A tyrosine set in a helix, between an aspartate and a histidine, is the landmark of this site on a bacterial DUF1737 domain-containing protein. The binder is an antibody Fv. All structures and outcomes here come from computed predictions and their scoring, and none has been checked by experiment.

Target: MSTRVSFATIQTTLPGGDEDHYRLSQKVAERDQQLHDYGRHGYRLANTVTVAGTEFVTVIDTLTKEDD

Starting design: VH: EVQLLESGGGLVQPGGSLRLTCATSGFISSGDTLSWVRQAPGKGLEWVSSYSVNGGFTYYADSVKGRFTISRDNSKSTLSLHMNSLRAEDSALYFCAKSEKDPLSDLLTSSWGQGTLVTVSS VL: DIQMTQSPSTLSASVGDRVTITCRASQSKYITVAWYQQKPGKAPKLLIYTVNKLYSGVPSRFSGSGSGTEFTLTISSLQPDDFATYYCQHRFFAIFTFGQGTKVEIK

The two are predicted to dock like this:
Amino acid sequence: MSTRVSFATIQTTLPGGDEDHYRLSQKVAERDQQLHDYGRHGYRLANTVTVAGTEFVTVIDTLTKEDD
Amino acid sequence: EVQLLESGGGLVQPGGSLRLTCATSGFISSGDTLSWVRQAPGKGLEWVSSYSVNGGFTYYADSVKGRFTISRDNSKSTLSLHMNSLRAEDSALYFCAKSEKDPLSDLLTSSWGQGTLVTVSS
Amino acid sequence: DIQMTQSPSTLSASVGDRVTITCRASQSKYITVAWYQQKPGKAPKLLIYTVNKLYSGVPSRFSGSGSGTEFTLTISSLQPDDFATYYCQHRFFAIFTFGQGTKVEIK
């Protein structure tokens, strides 16, 4: 019996410097909220990659859900 | 640019129901959020509900939870607010609004409609 | 739940004055503030987001600042077009909380 898989992506841009700790905390909390929402809908975090820029880090989360 | 046009307001009895719609024109990104914000006569702004385009998740102010339902018809580019069990304190001008991300993923609510008036009177 | 308290409720000023409006959050965690201008019968217009970022097309006499629980909107030299009601707004992702508003009137 084959299982189909659905994918979703969350992209978050975080400040990479030390000067924005408050703003970093806010963006992490917002990402956590999105992960919780997806989790309540049957998704699991499959992988996270980061893309480092000069002053910012882009975080790309890939989520999967087994469809029935 | 994105334009928002609300409709469906009117006069309704306490305990009644009403459906507001917001026609959205222009591009809506998966990172956008669509929201309802209301303003009672002579009062300030009050957030009511939001719809996150990515994932289709919904959020409600405590004052409307269990009574209001937000939904979006992607094929017709419309946002709806189904309002049940209406009370006098729900009387307000209801605005539709769109939030977007700037290049640094900071969120901003830059697009607003002109509102549709809901009057709940006994 | 986060509450946003604006002060003053009403402010009388003359053209050319420096105007400062304050918004206080009931807690310090995860606060991000935006400022809006609203004229009677009109939709709100975004001025400032993420505490201090000026929205495109907004005149540079508007600025925002603050941290922790206290945030300010400043108009460096009030113009005739600036007589309006101003709202602060906390935002956490898709959830908003507005202050009560500050009406700026002609002195």

Numbering is sequential along each chain. Binder residues are marked VH or VL, and unmarked residues are the target's. The landmark tyrosine, Y38, lies near one end of a helical face running from Y22 to H41, bordered by strand residues including T9, Q11, T13 and F56. Each step makes one or more swaps in the parent, the best design so far, and is compared with it.

## Step 1: VH 57

VH F57H is inferior by the score, and the parent stays. Histidine lies against D37, Y38 and H41, just as phenylalanine does in this CDR-H2 position. The contacts leave the loss unexplained, though a smaller, more polar ring may cover the patch less well.

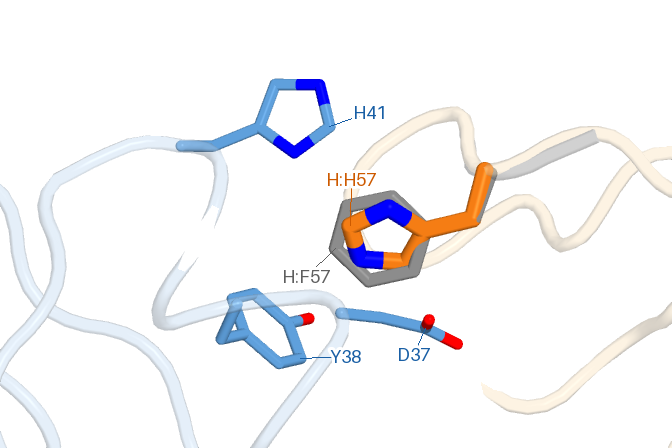
VH F57H beside D37, Y38 and H41, with the old side chain gray, the new one orange and target residues blue. Dashes in these pictures mark polar contacts in a single prediction; the discussion ignores those that don't recur across predictions.

## Step 2: VH 54, 59, 101 and 105

Together, VH N54L, Y59N, K101L and S105T are far inferior by the score. In the parent, VH N54 hydrogen-bonds to Y38 and the T9 backbone, VH Y59 to D37, VH K101 to the Q11 backbone and VH S105 to T13. Leucine side chains cannot make such bonds, but the variant has no reliable placement, and no single swap can be blamed.

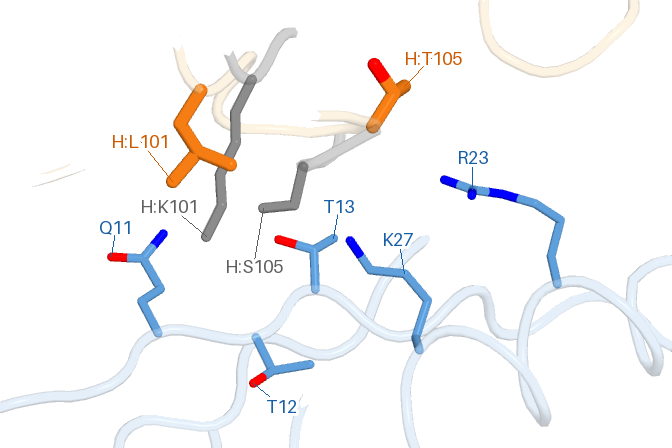
VH S105T and K101L near Q11, T13 and K27.

## Step 3: VH 57 and VL 30

Pairing VH F57Y with VL Y30P gives an inferior score. The first adds a hydroxyl beside Y38. The second removes a CDR-L1 ring lying on S25, Q26 and A29 and constrains the backbone. Either could matter, and the predicted complex is too uncertain to say which.

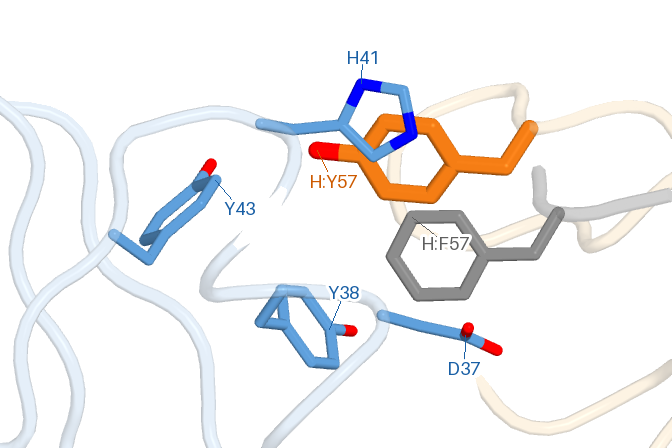
VH F57Y with D37, Y38 and H41.

## Step 4: VH 57, 104, 105 and VL 30

VH F57M, L104E and S105Y with VL Y30F leave the score about level, so the parent remains. VH E104 gains a salt bridge to R23 while still touching F56, and VH Y105 bonds to Q11 instead of T13. VH M57 lets go of D37, and VL F30 of Q26. Gains and losses may cancel.

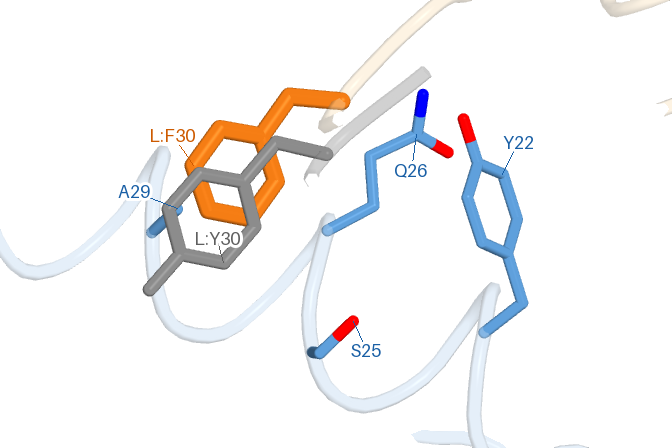
VL Y30F with S25, Q26 and A29.

## Step 5: VH 55 and 59

The score hardly moves with VH G55I and Y59K, and neither is kept. Isoleucine reaches Y38, H41 and Y43, where glycine only grazes Y38. Lysine forms a salt bridge with D37 but comes near the positive R40. Bonds to T9 and T13 also lapse, perhaps offsetting the added packing.

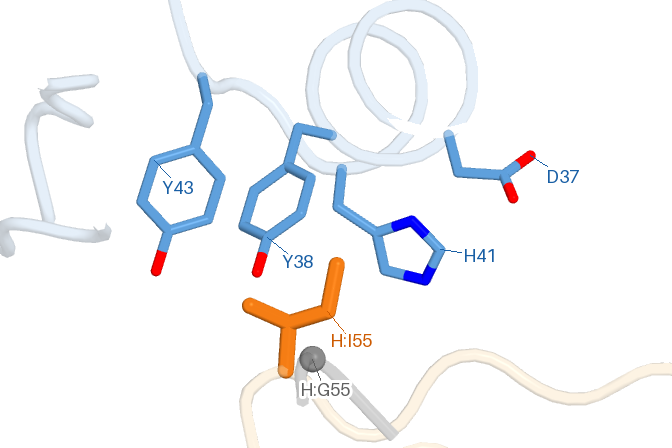
VH G55I with Y38, H41 and Y43.

## Step 6: VH 106

VH D106Q is on a par with the parent and is set aside. The CDR-H3 aspartate forms salt bridges with R23 and K27, whereas neutral glutamine merely brushes K27. These bridges apparently add little, perhaps because water competes for the charges.

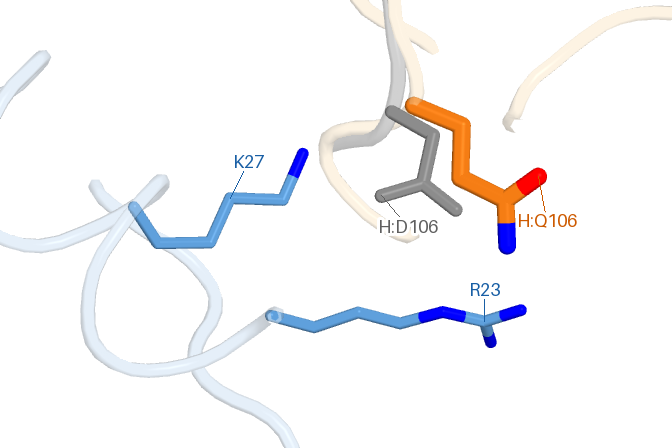
VH D106Q with R23 and K27.

## Step 7: VH 106

With VH D106E the score is essentially unchanged, and aspartate stays. The longer acid keeps both salt bridges. VL T32 gains a bond to R23, while VH L104 loses its backbone bond to K27. The position seems tolerant of modest changes in both length and charge.

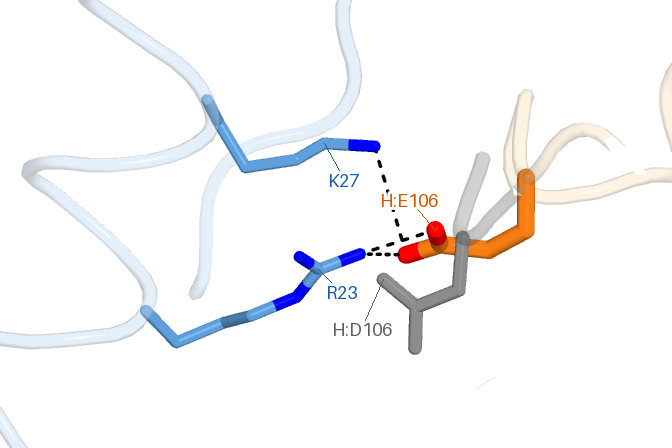
VH D106E with R23 and K27.

## Step 8: VH 57 and VL 92

VH F57Y plus VL F92R proves far inferior by the score. In the parent, the CDR-L3 phenylalanine covers A29, E30 and Q33. Arginine might in principle pair with E30, but no dependable complex emerges. Losing the flat nonpolar ring is a plausible cause, inseparable here from the VH swap.

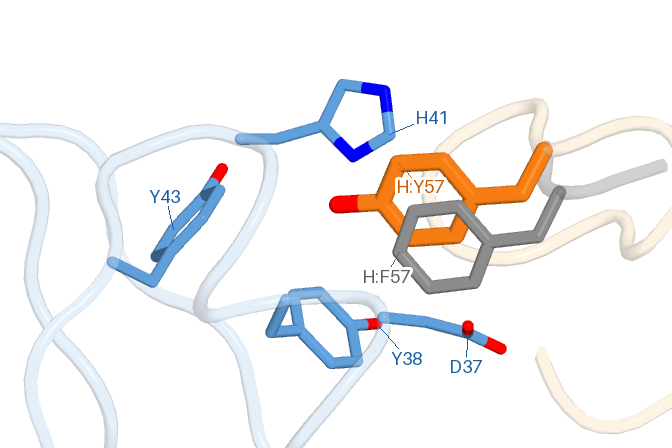
VH F57Y beside D37, Y38 and H41.

## Step 9: VH 57 and 104

By the score, VH F57Y with L104V is far inferior. VH L104 rests against F56 and bonds to K27 through its backbone; valine is also nonpolar, but shorter. The variant cannot be placed with confidence. Every design so far carrying VH F57Y has fared poorly, which casts suspicion on the hydroxyl without isolating it.

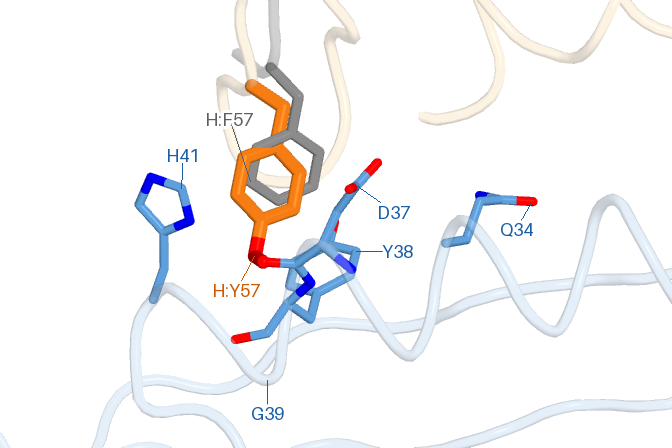
VH F57Y among Q34, D37, Y38 and H41.

## Step 10: VH 57 and VL 92

The combination of VH F57K and VL F92L scores as far inferior. It removes the aromatic rings that lie on Y38 and on A29, and the docking becomes uncertain. A flexible lysine and a smaller leucine may be poor substitutes for broad, rigid surfaces along the helix.

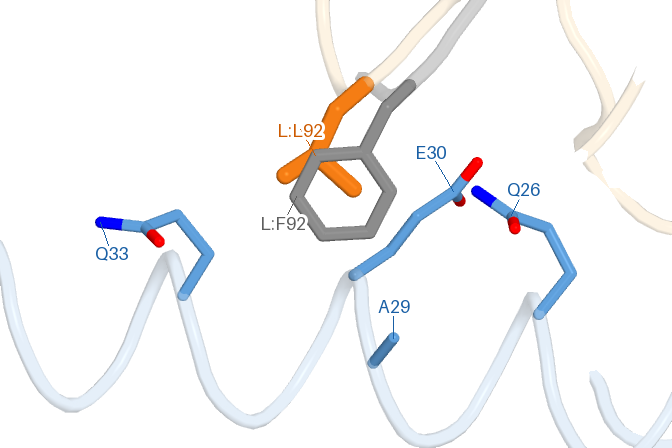
VL F92L with A29, E30 and Q33.

## Step 11: VL 95

VL I95Y is superior by the score and becomes the parent. Neither side chain at this CDR-L3 position touches the target consistently, and VL S28 loses its backbone bond to Y22. The contacts do not account for the gain; tyrosine may help support the neighboring loops.

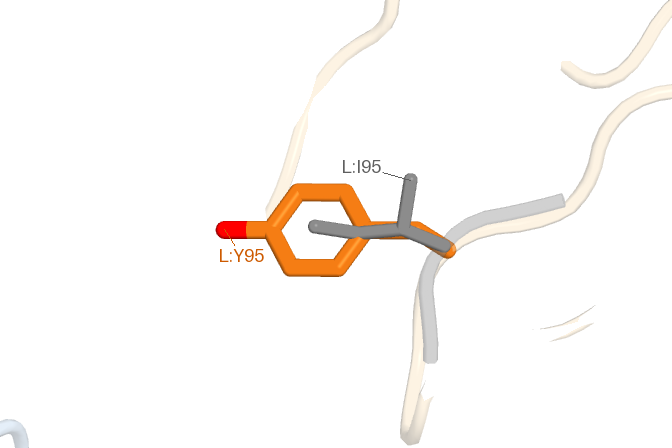
VL I95Y, with no target residue close enough to draw.

## Step 12: VH 33, 104, 105 and VL 31

VH T33V, L104V and S105N with VL I31T yield a superior score, and all are carried forward. VH N105 keeps hold of T13 and adds a bond to the Q11 backbone, as VH K101 loses its own. VH V104 preserves the contacts with F56 and K27, while VH V33 has no regular target partner.

VL T31 now bonds through its backbone to Q26 as well as Y22, and VL R91 gains a salt bridge to E30. The richer polar network may explain the gain, which belongs to the group. Valine's acceptance here also adds to the suspicion of VH F57Y in step 9.

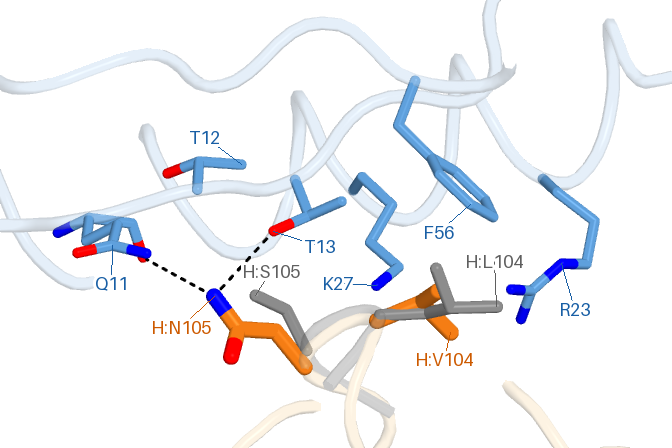
VH S105N and L104V with Q11, T13, K27 and F56.

## Step 13: VH 57, 104 and VL 31, 95

A design with VH F57A and V104G and VL T31I and Y95K is far inferior by the score. Alanine retains Y38 but no longer reaches D37 or H41, and glycine gives up F56. VL I31 keeps its backbone bonds, and VL K95, like the tyrosine, only skims Q33. Lost packing is a likely cause, although the helpful tyrosine of step 11 is gone too.

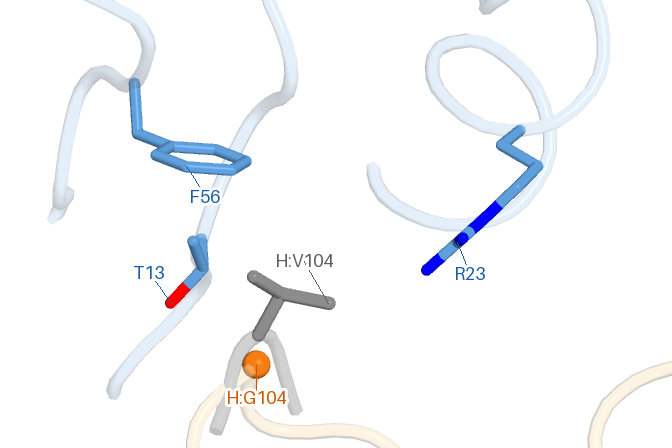
VH V104G with T13, R23 and F56.

## Step 14: VH 52 and 53

VH S52H and V53L together are superior by the score, making a new parent. Neither original CDR-H2 residue has a lasting target contact; now histidine just reaches Q34, and leucine still has none. Elsewhere VL T32 gains a bond to Q26, while packing on S25 and Q33 thins. The benefit may be indirect, through loop shape.

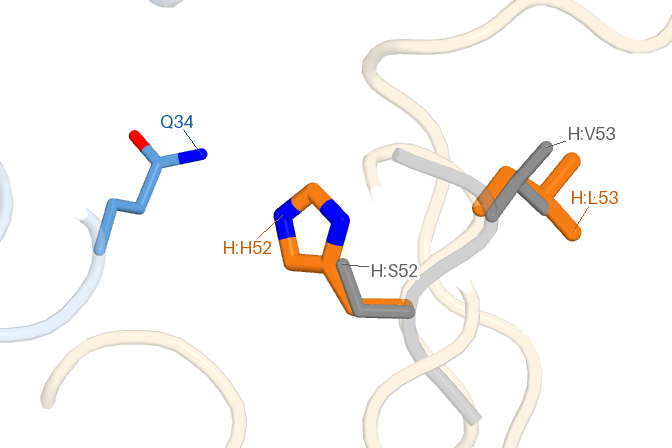
VH S52H and V53L near Q34.

## Step 15: VH 54 and VL 31, 32, 93

Combining VH N54L with VL T31S, T32M and F93I makes the score far inferior. Leucine forfeits the asparagine's bonds to T9 and Y38. VL S31 leaves Y22 and bonds to the R23 backbone, VL M32 trades a side-chain bond to Q26 for packing, and VL I93 loses Q34. Nonpolar side chains probably suit these hydrogen-bonding sites poorly, though the blame cannot be apportioned.

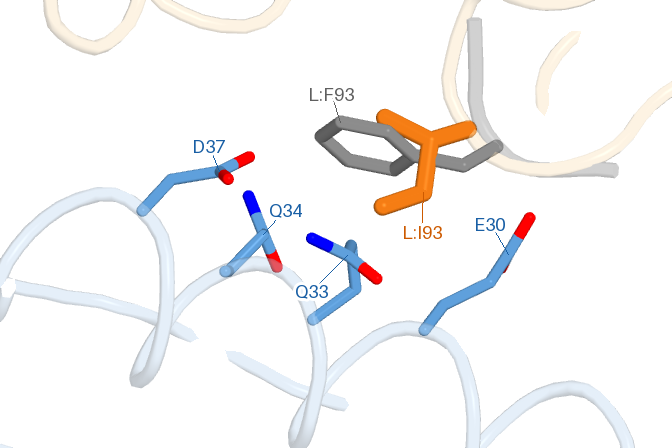
VL F93I with E30, Q33 and Q34.

## Step 16: VL 30

VL Y30Q scores about level with the parent and is not adopted. Glutamine covers Q26 and A29 as tyrosine does and adds a hydrogen bond to S25, while VL T32 loses one to Q26. A ring seems unnecessary on this polar stretch.

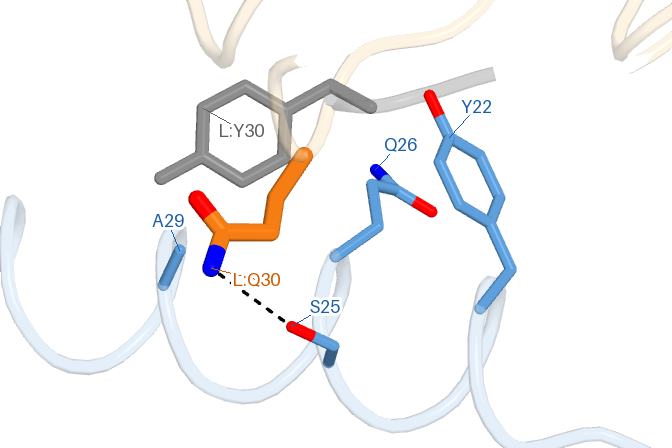
VL Y30Q with S25, Q26 and A29.

## Step 17: VL 93

VL F93H makes no appreciable difference to the score, so phenylalanine remains. Histidine keeps the backbone bond to E30 and the packing on Q33 and Q34, though it no longer lies against E30. The glutamines appear to accept a polar ring, unlike the patch tested in step 1.

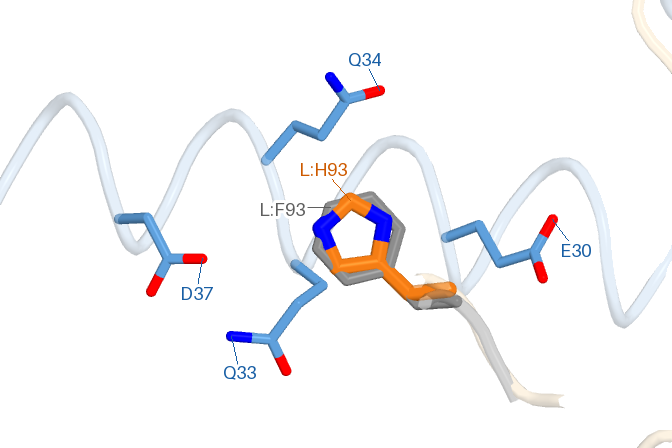
VL F93H with E30, Q33 and Q34.

## Step 18: VH 57, 104 and VL 31, 32

VH F57L and V104Q with VL T31F and T32R are far inferior by the score. Both VH replacements keep their partners, but VH N54 loses its side-chain hold on Y38. VL F31 leaves Y22 and scarcely meets Q26. VL R32 pairs with E30, yet gives up the bonds to Q26 and sits near the positive R23 and K27. Repulsion and a disturbed CDR-L1 may both contribute.

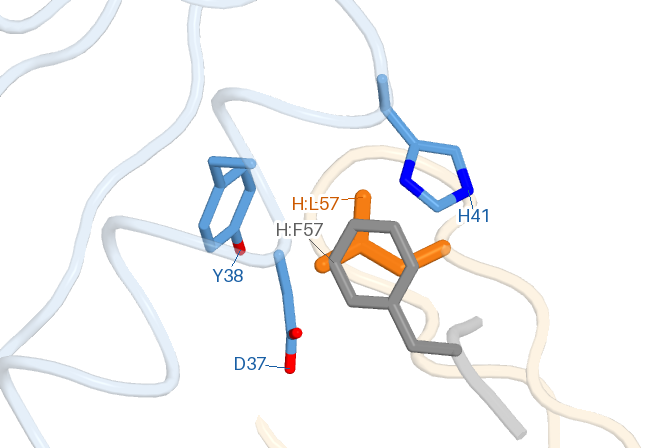
VH F57L with D37, Y38 and H41.

## What the target wants

The best design is the parent from step 14, far superior to the start by the score and with a confidently predicted interface. It carries VH T33V, S52H, V53L, L104V and S105N, and VL I31T and I95Y.

Final design: VH: EVQLLESGGGLVQPGGSLRLTCATSGFISSGDVLSWVRQAPGKGLEWVSSYHLNGGFTYYADSVKGRFTISRDNSKSTLSLHMNSLRAEDSALYFCAKSEKDPVNDLLTSSWGQGTLVTVSS VL: DIQMTQSPSTLSASVGDRVTITCRASQSKYTTVAWYQQKPGKAPKLLIYTVNKLYSGVPSRFSGSGSGTEFTLTISSLQPDDFATYYCQHRFFAYFTFGQGTKVEIK

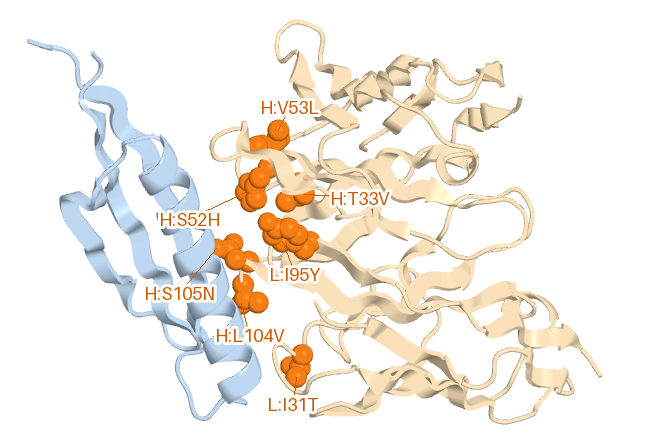
The final complex, with the target pale blue, the binder pale orange and side chains that differ from the start as orange spheres.

The predictions favor a phenylalanine at VH 57 across D37, Y38 and H41, flanked by hydrogen-bonding side chains: VH N54 for T9 and Y38, and VH Y59 for D37. Along the middle of the helix they favor rings at VL 92 and 93, VL R91 opposite E30, and small threonines at VL 31 and 32, which allow backbone bonds to Q26. At the strands, the preferred pairing is a compact VH V104 against F56 and a polar VH N105 on T13.

VH 106 and VL 30 tolerate the polar alternatives tried singly, and VL 93 accepts histidine. Positions with little direct contact also deserve attention, as VL Y95 and the pair VH H52 and L53 show.

Histidine at VH 57 is the clearest thing to avoid. On evidence from combined swaps only, the predictions also disfavor tyrosine there, leucine at VH 54, loss of the VL 92 ring, glycine at VH 104, and bulky or positive side chains at VL 31 and 32.